# Editing a minibinder against an acyl carrier protein

The target is an acyl carrier protein from an Alphaproteobacteria bacterium.

Target sequence: MSKRRSRHSPGPEAIAKAVSEMLCRVCEQPAVALPGDLPLAEVPNIDSLRLLQAIALLEEQFSIEIEVVALERLQRVRDIVAIISDALPEE

Starting binder: SEELEEAIEEALEWLDEQIRALFDLIEEYAPGNFELYREAQEDLFEIYRRFRRALRRAESEEELAEVLREMREALDEFLEAFLEAIEELAQ

A model of the two together, with the target as the first chain:
Amino acid sequence: MSKRRSRHSPGPEAIAKAVSEMLCRVCEQPAVALPGDLPLAEVPNIDSLRLLQAIALLEEQFSIEIEVVALERLQRVRDIVAIISDALPEE
Amino acid sequence: SEELEEAIEEALEWLDEQIRALFDLIEEYAPGNFELYREAQEDLFEIYRRFRRALRRAESEEELAEVLREMREALDEFLEAFLEAIEELAQ
């Protein structure tokens, strides 16, 4: 008898998992958990287009729109997690 | 229909190829002007996410054809504006 169906408010761990999976997917790498401290430039097989693909797909997955200016500040995996978390509506 | 879904996937692949070629062009012709480089990348990402969404939302061959026409126009306008900006800097 579950009446709670909010899939629009995932927790930080769920967001981090989705980010890692998407980065691995667009980079054609095995799905593994990427450390939050990992620099994005060190994601195997990453390039500018693949990063933008991951961002666009994550926008679709979470039904959000990430400010383009925020993309300038992305340096590590956790930065993507933070931007998604900030773009999600409050519970 | 399977035919529509296949056409949409082909259009998405074409979009990815165009976006990659334009990113390469930006890197080739604007390395000495950080502001032009950043502005061009932001404009290109906006085009990418707009048309990726529009392609995935197409519900008919007629709608897909309209999206493709708009997409080609936007990419042509981007390229024209970028080349004009490069020419102004070269003077």

All structures and binding effects here are computed predictions, untested by experiment.

## Tyr48 to Phe, Arg49 to Glu

Changing binder Tyr48 to Phe and Arg49 to Glu is predicted to weaken binding greatly. In the starting design, Tyr48 rests against target Gln53, while Arg49 forms salt bridges with target Glu59 and Glu65. The candidate has no reliable pose, plausibly because Glu49 would repel those acids. The starting design remains the parent, the design on which further edits are made.

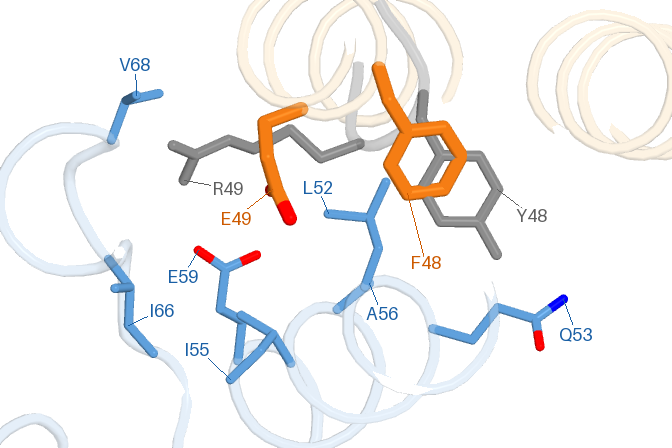
Arg49 to Glu and Tyr48 to Phe, with old side chains gray, new ones orange and target residues, including Gln53 and Glu59, blue. These views use one predicted model apiece and draw its polar contacts as dashes; the discussion ignores those that don't recur across predictions.

## Phe23 to Leu, Phe45 to Tyr

Predicted affinity increases with Phe23 to Leu and Phe45 to Tyr. Where Phe23 touches target Leu52, Leu23 also reaches Ser48 and Leu49. Tyr45 stays against target Leu52 and Leu71, trades Val68 for Ile55, and hydrogen-bonds to Glu59. Tyrosine seems suited to a hydrophobic patch with an acidic rim, though either edit could explain the gain. Both carry forward.

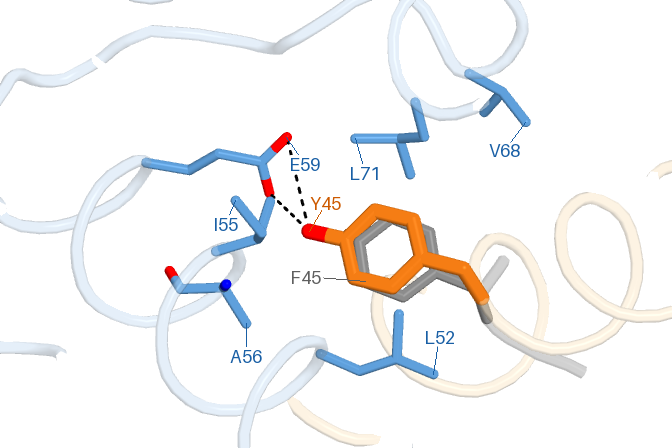
Phe45 to Tyr among target Leu52, Ile55, Glu59 and Leu71.

## Glu42 to Ala, Tyr45 to Asp, Arg52 to Met

Together, Glu42 to Ala, Tyr45 to Asp and Arg52 to Met are computed to be highly unfavorable. No dependable complex emerges. Asp45 would put a negative charge beside target leucines and Glu59, while Met52 cannot keep the parent's salt bridge to target Glu60.

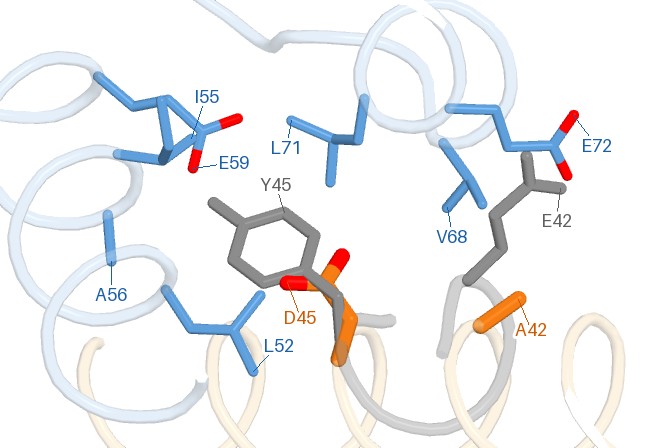
Tyr45 to Asp and Glu42 to Ala near target Leu52, Glu59 and Glu72.

## Ile19 to Arg, Glu27 to Asp

The pairing of Ile19 to Arg with Glu27 to Asp is predicted to destabilize the complex severely. The parent's Ile19 lies against target Leu49, whereas Glu27 only grazes target Ser48. A long, charged side chain at the hydrophobic contact is the likelier problem, but the candidate's placement is uncertain.

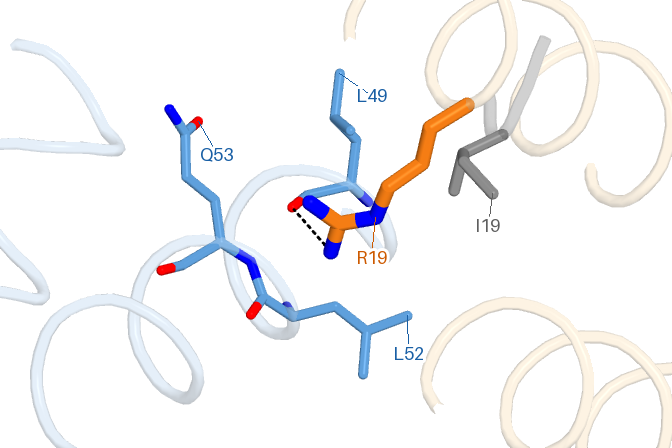
Ile19 to Arg beside target Leu49, Leu52 and Gln53.

## Arg20 to Glu, Glu42 to Asn

With Arg20 to Glu and Glu42 to Asn, predicted affinity is about unchanged, so the parent stays. Glu20 still touches target Leu49 but loses the salt bridge to Asp47. Asn42 replaces a like-charge encounter with target Glu72 with a hydrogen bond. A loss and a gain may be cancelling.

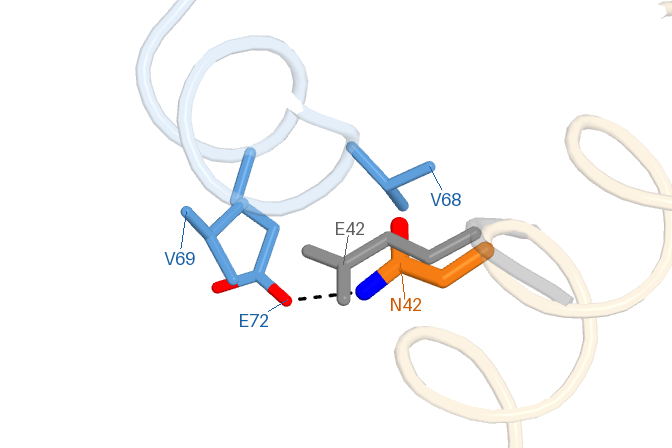
Glu42 to Asn near target Val68, Val69 and Glu72.

## Arg20 to Phe, Arg38 to Lys, Tyr45 to Ile

This candidate combines Arg20 to Phe, Arg38 to Lys and Tyr45 to Ile, and predicted affinity decreases sharply. Its contacts cannot be assigned with confidence. Phe20 cannot form a salt bridge with target Asp47, and Ile45 lacks the hydroxyl for target Glu59, so several losses may add up.

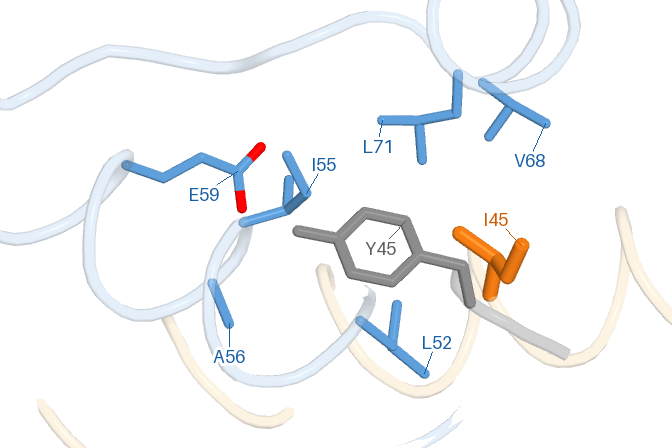
Tyr45 to Ile among target Leu52, Ile55 and Glu59.

## Arg20 to Met, Glu46 to Trp

Taking Arg20 to Met and Glu46 to Trp is predicted to impair binding greatly, leaving no trustworthy pose. Met20 forfeits the salt bridge to target Asp47, but the Glu20 candidate tolerates that loss. Suspicion therefore leans toward bulky Trp46, which may crowd target Val68.

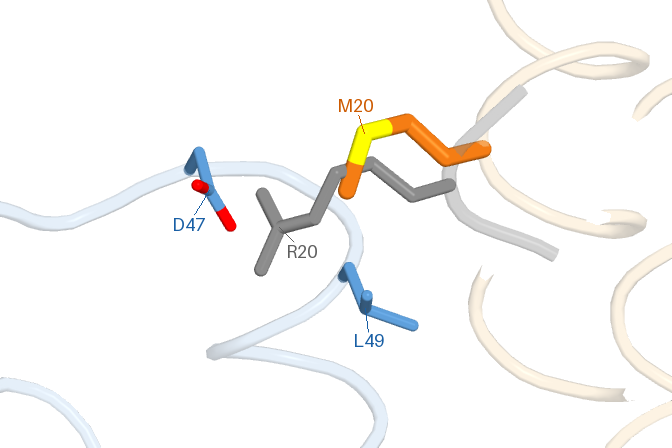
Arg20 to Met beside target Asp47 and Leu49.

## Leu23 to Ala

On its own, Leu23 to Ala is predicted to weaken binding. Leucine spans target Ser48, Leu49 and Leu52, and without it the binder has no well-defined placement. Alanine's methyl group is probably too short to cover that surface.

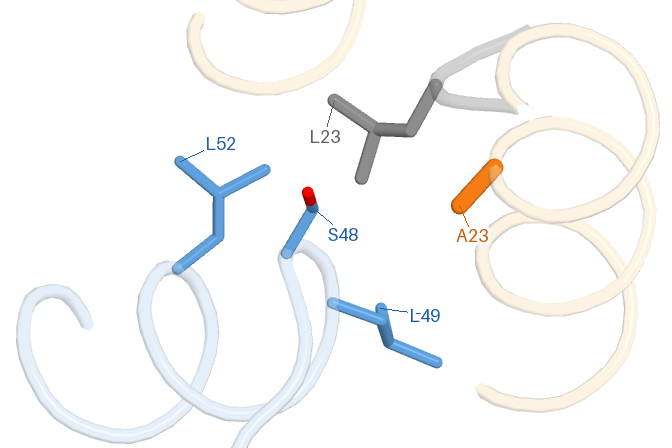
Leu23 to Ala facing target Ser48, Leu49 and Leu52.

## Asp16 to Glu, Tyr45 to Leu

Predicted affinity decreases steeply after Asp16 to Glu and Tyr45 to Leu, and the pose becomes unreliable. The longer Glu16 may disturb a hydrogen bond to target Gln53. Leu45 remains hydrophobic but offers neither a flat ring nor a hydrogen bond to target Glu59.

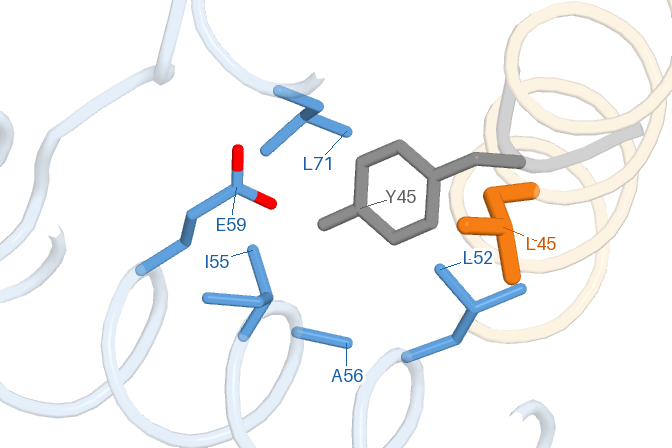
Tyr45 to Leu, overlaid on the parent's pose, near target Leu52, Ile55 and Glu59.

## Glu42 to Gln, Tyr48 to Lys

Combining Glu42 to Gln with Tyr48 to Lys is computed to be strongly unfavorable, with no convincing arrangement of the chains. Gln42 should ease repulsion from target Glu72, so the cost more plausibly comes from Lys48, which replaces a ring lying against target Leu52 and Gln53 with a flexible, charged chain.

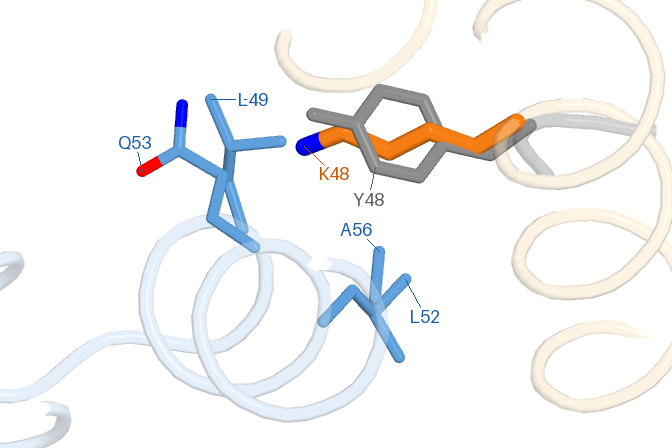
Tyr48 to Lys, overlaid on the parent's pose, near target Leu52, Gln53 and Ala56.

## Leu25 to Glu

The edit Leu25 to Glu is computed to be roughly neutral and is not kept. Neither side chain makes steady contact with the target, which probably explains the indifference to added charge.

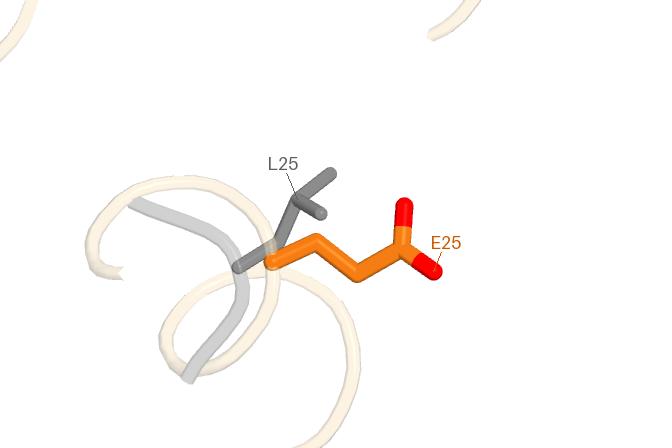
Leu25 to Glu, with no target residue close enough to draw.

## Arg20 to Ala, Arg53 to Asp

Changing Arg20 to Ala and Arg53 to Asp is predicted to destabilize the complex greatly. In the parent, Arg20 pairs with target Asp47, and Arg53 with target Glu59 and Glu65. The candidate cannot be placed reliably, perhaps because it removes both attractions and points an acid at an acidic patch.

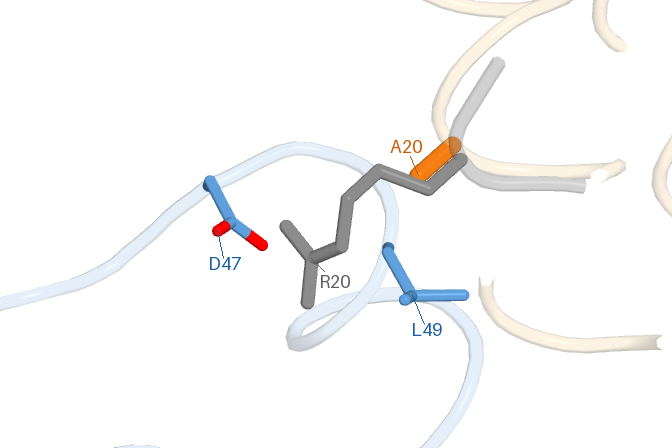
Arg20 to Ala beside target Asp47 and Leu49.

## Glu42 to Gln, Glu46 to Pro

Together, Glu42 to Gln and Glu46 to Pro are predicted to improve binding. Gln42 keeps its contacts with target Val68 and Glu72 and now hydrogen-bonds to the latter, presumably relieving repulsion. Pro46 still touches target Val68, and binder Tyr45 gains packing against target Glu59. Proline usually strains a helix, and its own contribution is unclear. Both edits enter the parent.

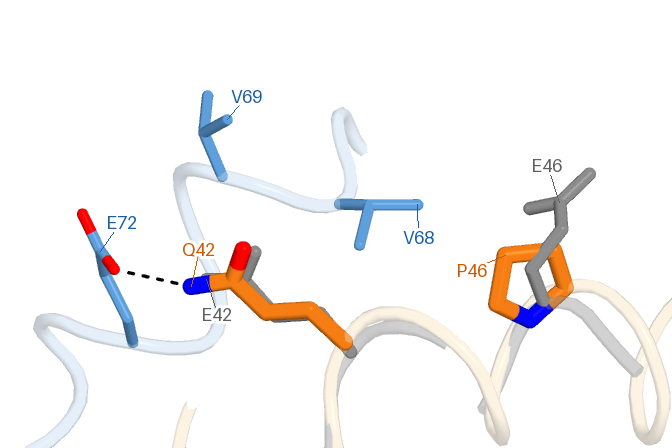
Glu42 to Gln and Glu46 to Pro near target Val68, Val69 and Glu72.

## Arg38 to Met

The single edit Arg38 to Met is predicted to strengthen binding and carries forward. The parent's Arg38 hydrogen-bonds to the backbone of target Glu72, whereas Met38 nestles against target Leu71 and Glu72. Binder Tyr45 also gains packing with target Ala56, and binder Arg49 with target Glu59. A flexible nonpolar chain here may let the helix seat more snugly.

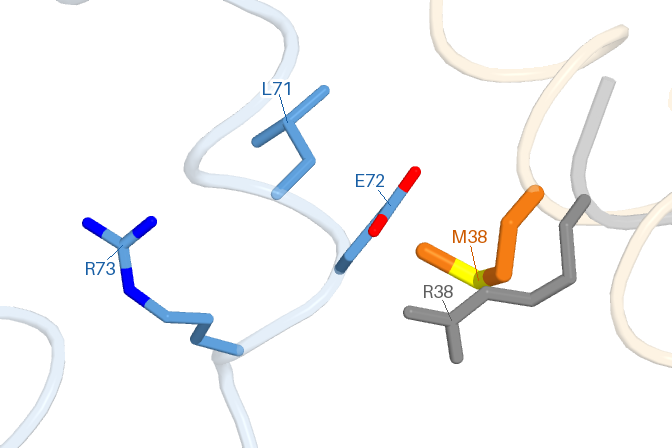
Arg38 to Met beside target Leu71, Glu72 and Arg73.

## Glu70 to Gln

Predicted affinity hardly moves with Glu70 to Gln, and the parent stands. This position on the binder's third helix has no persistent target contact, whether charged or neutral.

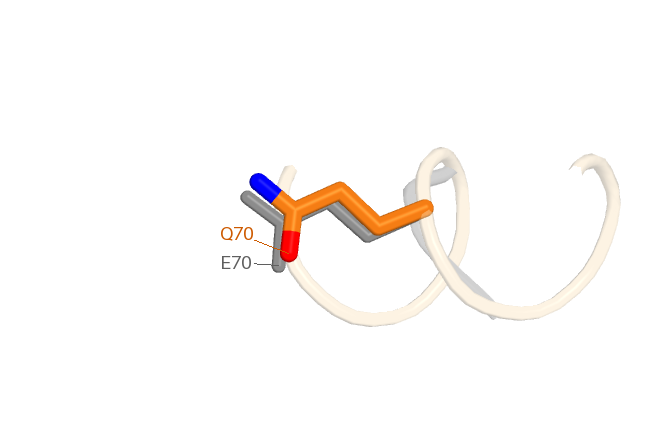
Glu70 to Gln, with no target residue within drawing range.

## Ile19 to Ala, Arg49 to Gln

A candidate with Ile19 to Ala and Arg49 to Gln is computed to be very unfavorable. Ala19 only brushes target Leu49, and Gln49 offers target Glu59 a hydrogen bond in place of a salt bridge. Binder Tyr45 also loses contact with target Ala56, and binder Met38 with target Glu72. New contacts from binder Arg52 and Arg53 apparently cannot compensate.

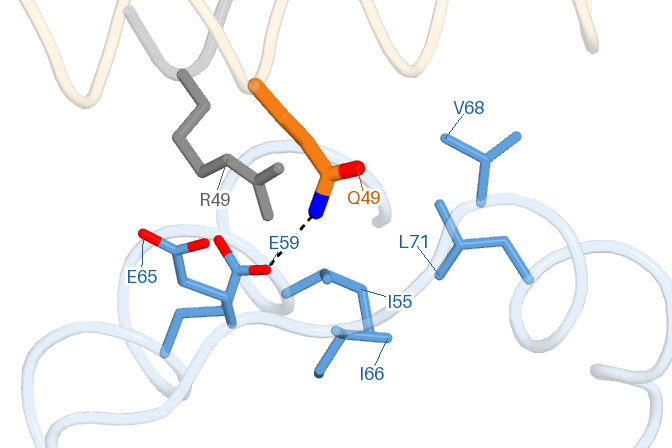
Arg49 to Gln near target Glu59, Glu65 and Ile66.

## Ile19 to Val, Pro46 to Glu, Glu61 to Leu

Combining Ile19 to Val, Pro46 to Glu and Glu61 to Leu is predicted to stabilize the complex greatly, and all three are kept. Val19 and Glu46 preserve contacts with target Leu49 and Val68, respectively, while Leu61 has no steady target partner. Binder Tyr45 gains target Val68 as binder Tyr48 loses target Leu52. These modest shifts do not explain so large a gain, although removing proline may steady the helix.

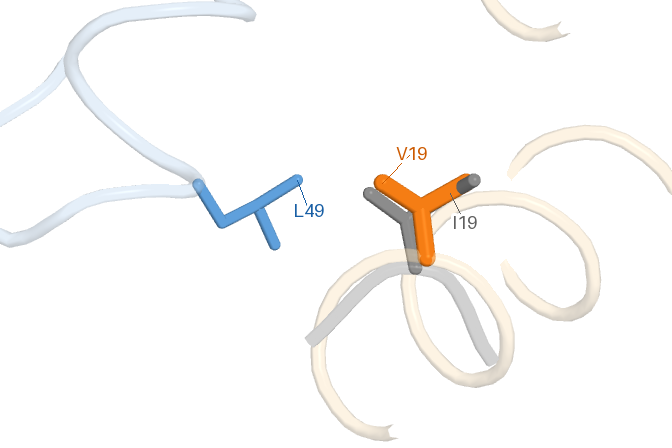
Ile19 to Val against target Leu49.

## Glu5 to Gln, Glu6 to Arg

Changing Glu5 to Gln and Glu6 to Arg leaves predicted binding much the same, and neither is adopted. The binder becomes less negative, but at positions that do not consistently touch the target.

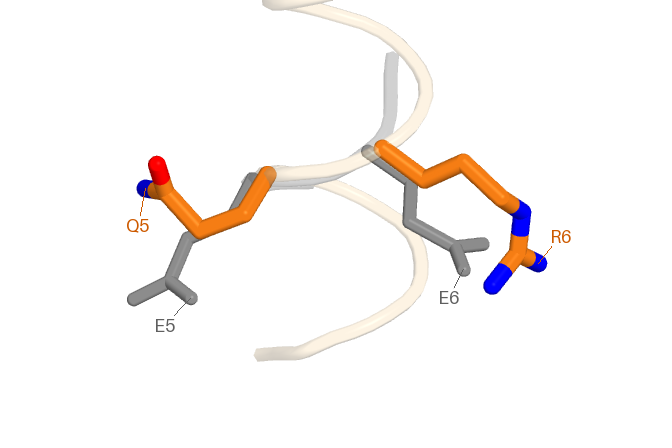
Glu5 to Gln and Glu6 to Arg, with no target residue near enough to show.

## Arg56 to Glu, Gln91 to Asn

The edits Arg56 to Glu and Gln91 to Asn are computed to be about neutral, so the parent is retained. Glu56 turns a salt bridge with target Glu60 into a meeting of like charges, while binder position 91 stays off the interface. The contacts do not account for this tolerance; that bridge may simply contribute little.

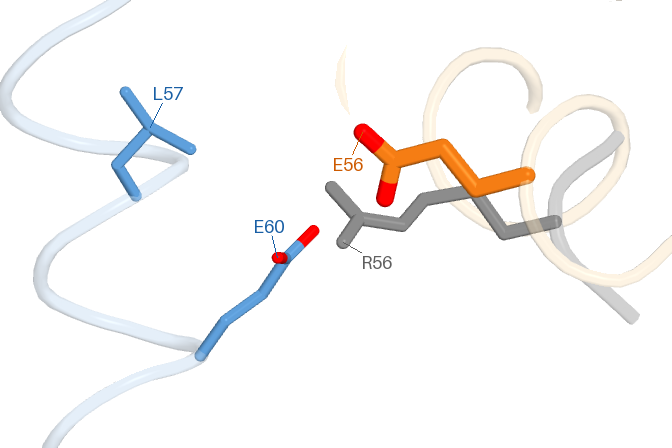
Arg56 to Glu near target Leu57 and Glu60.

## The resulting design and what the target favors

The best design carries Ile19 to Val, Phe23 to Leu, Arg38 to Met, Glu42 to Gln, Phe45 to Tyr and Glu61 to Leu, and is predicted to bind far better than the start.

Final binder: SEELEEAIEEALEWLDEQVRALLDLIEEYAPGNFELYMEAQQDLYEIYRRFRRALRRAESLEELAEVLREMREALDEFLEAFLEAIEELAQ

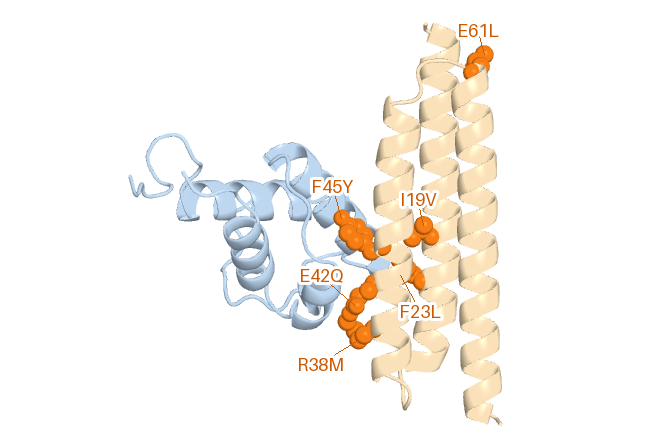
The whole final complex, with the target pale blue, the binder pale orange and side chains that differ from the start as orange spheres.

The predictions favor covering the target's hydrophobic patch with well-fitted side chains. On the binder's first helix, that means Val19 against target Leu49, and Leu23 across target Leu49 and Leu52. On the second, Tyr45 spans target Leu52, Ile55, Val68 and Leu71 while hydrogen-bonding to Glu59. Binder Tyr48 lays its ring on target Gln53 and Ala56, and nonpolar Met38 meets target Glu72.

Around the patch, they favor positive binder residues Arg49 and Arg53 facing target Glu59 and Glu65, and a neutral amide at binder position 42 beside target Glu72. The salt bridges from binder Arg20 and Arg56 appear more negotiable.

The predictions argue against alanine at binder position 19 or 23, charge at 19, 45 or 48, aliphatic replacements for Tyr45, tryptophan at 46, and acids at 49 or 53. Only the preferences for Leu23 over alanine and Met38 over arginine rest on single edits; the others are inferred from edits made together.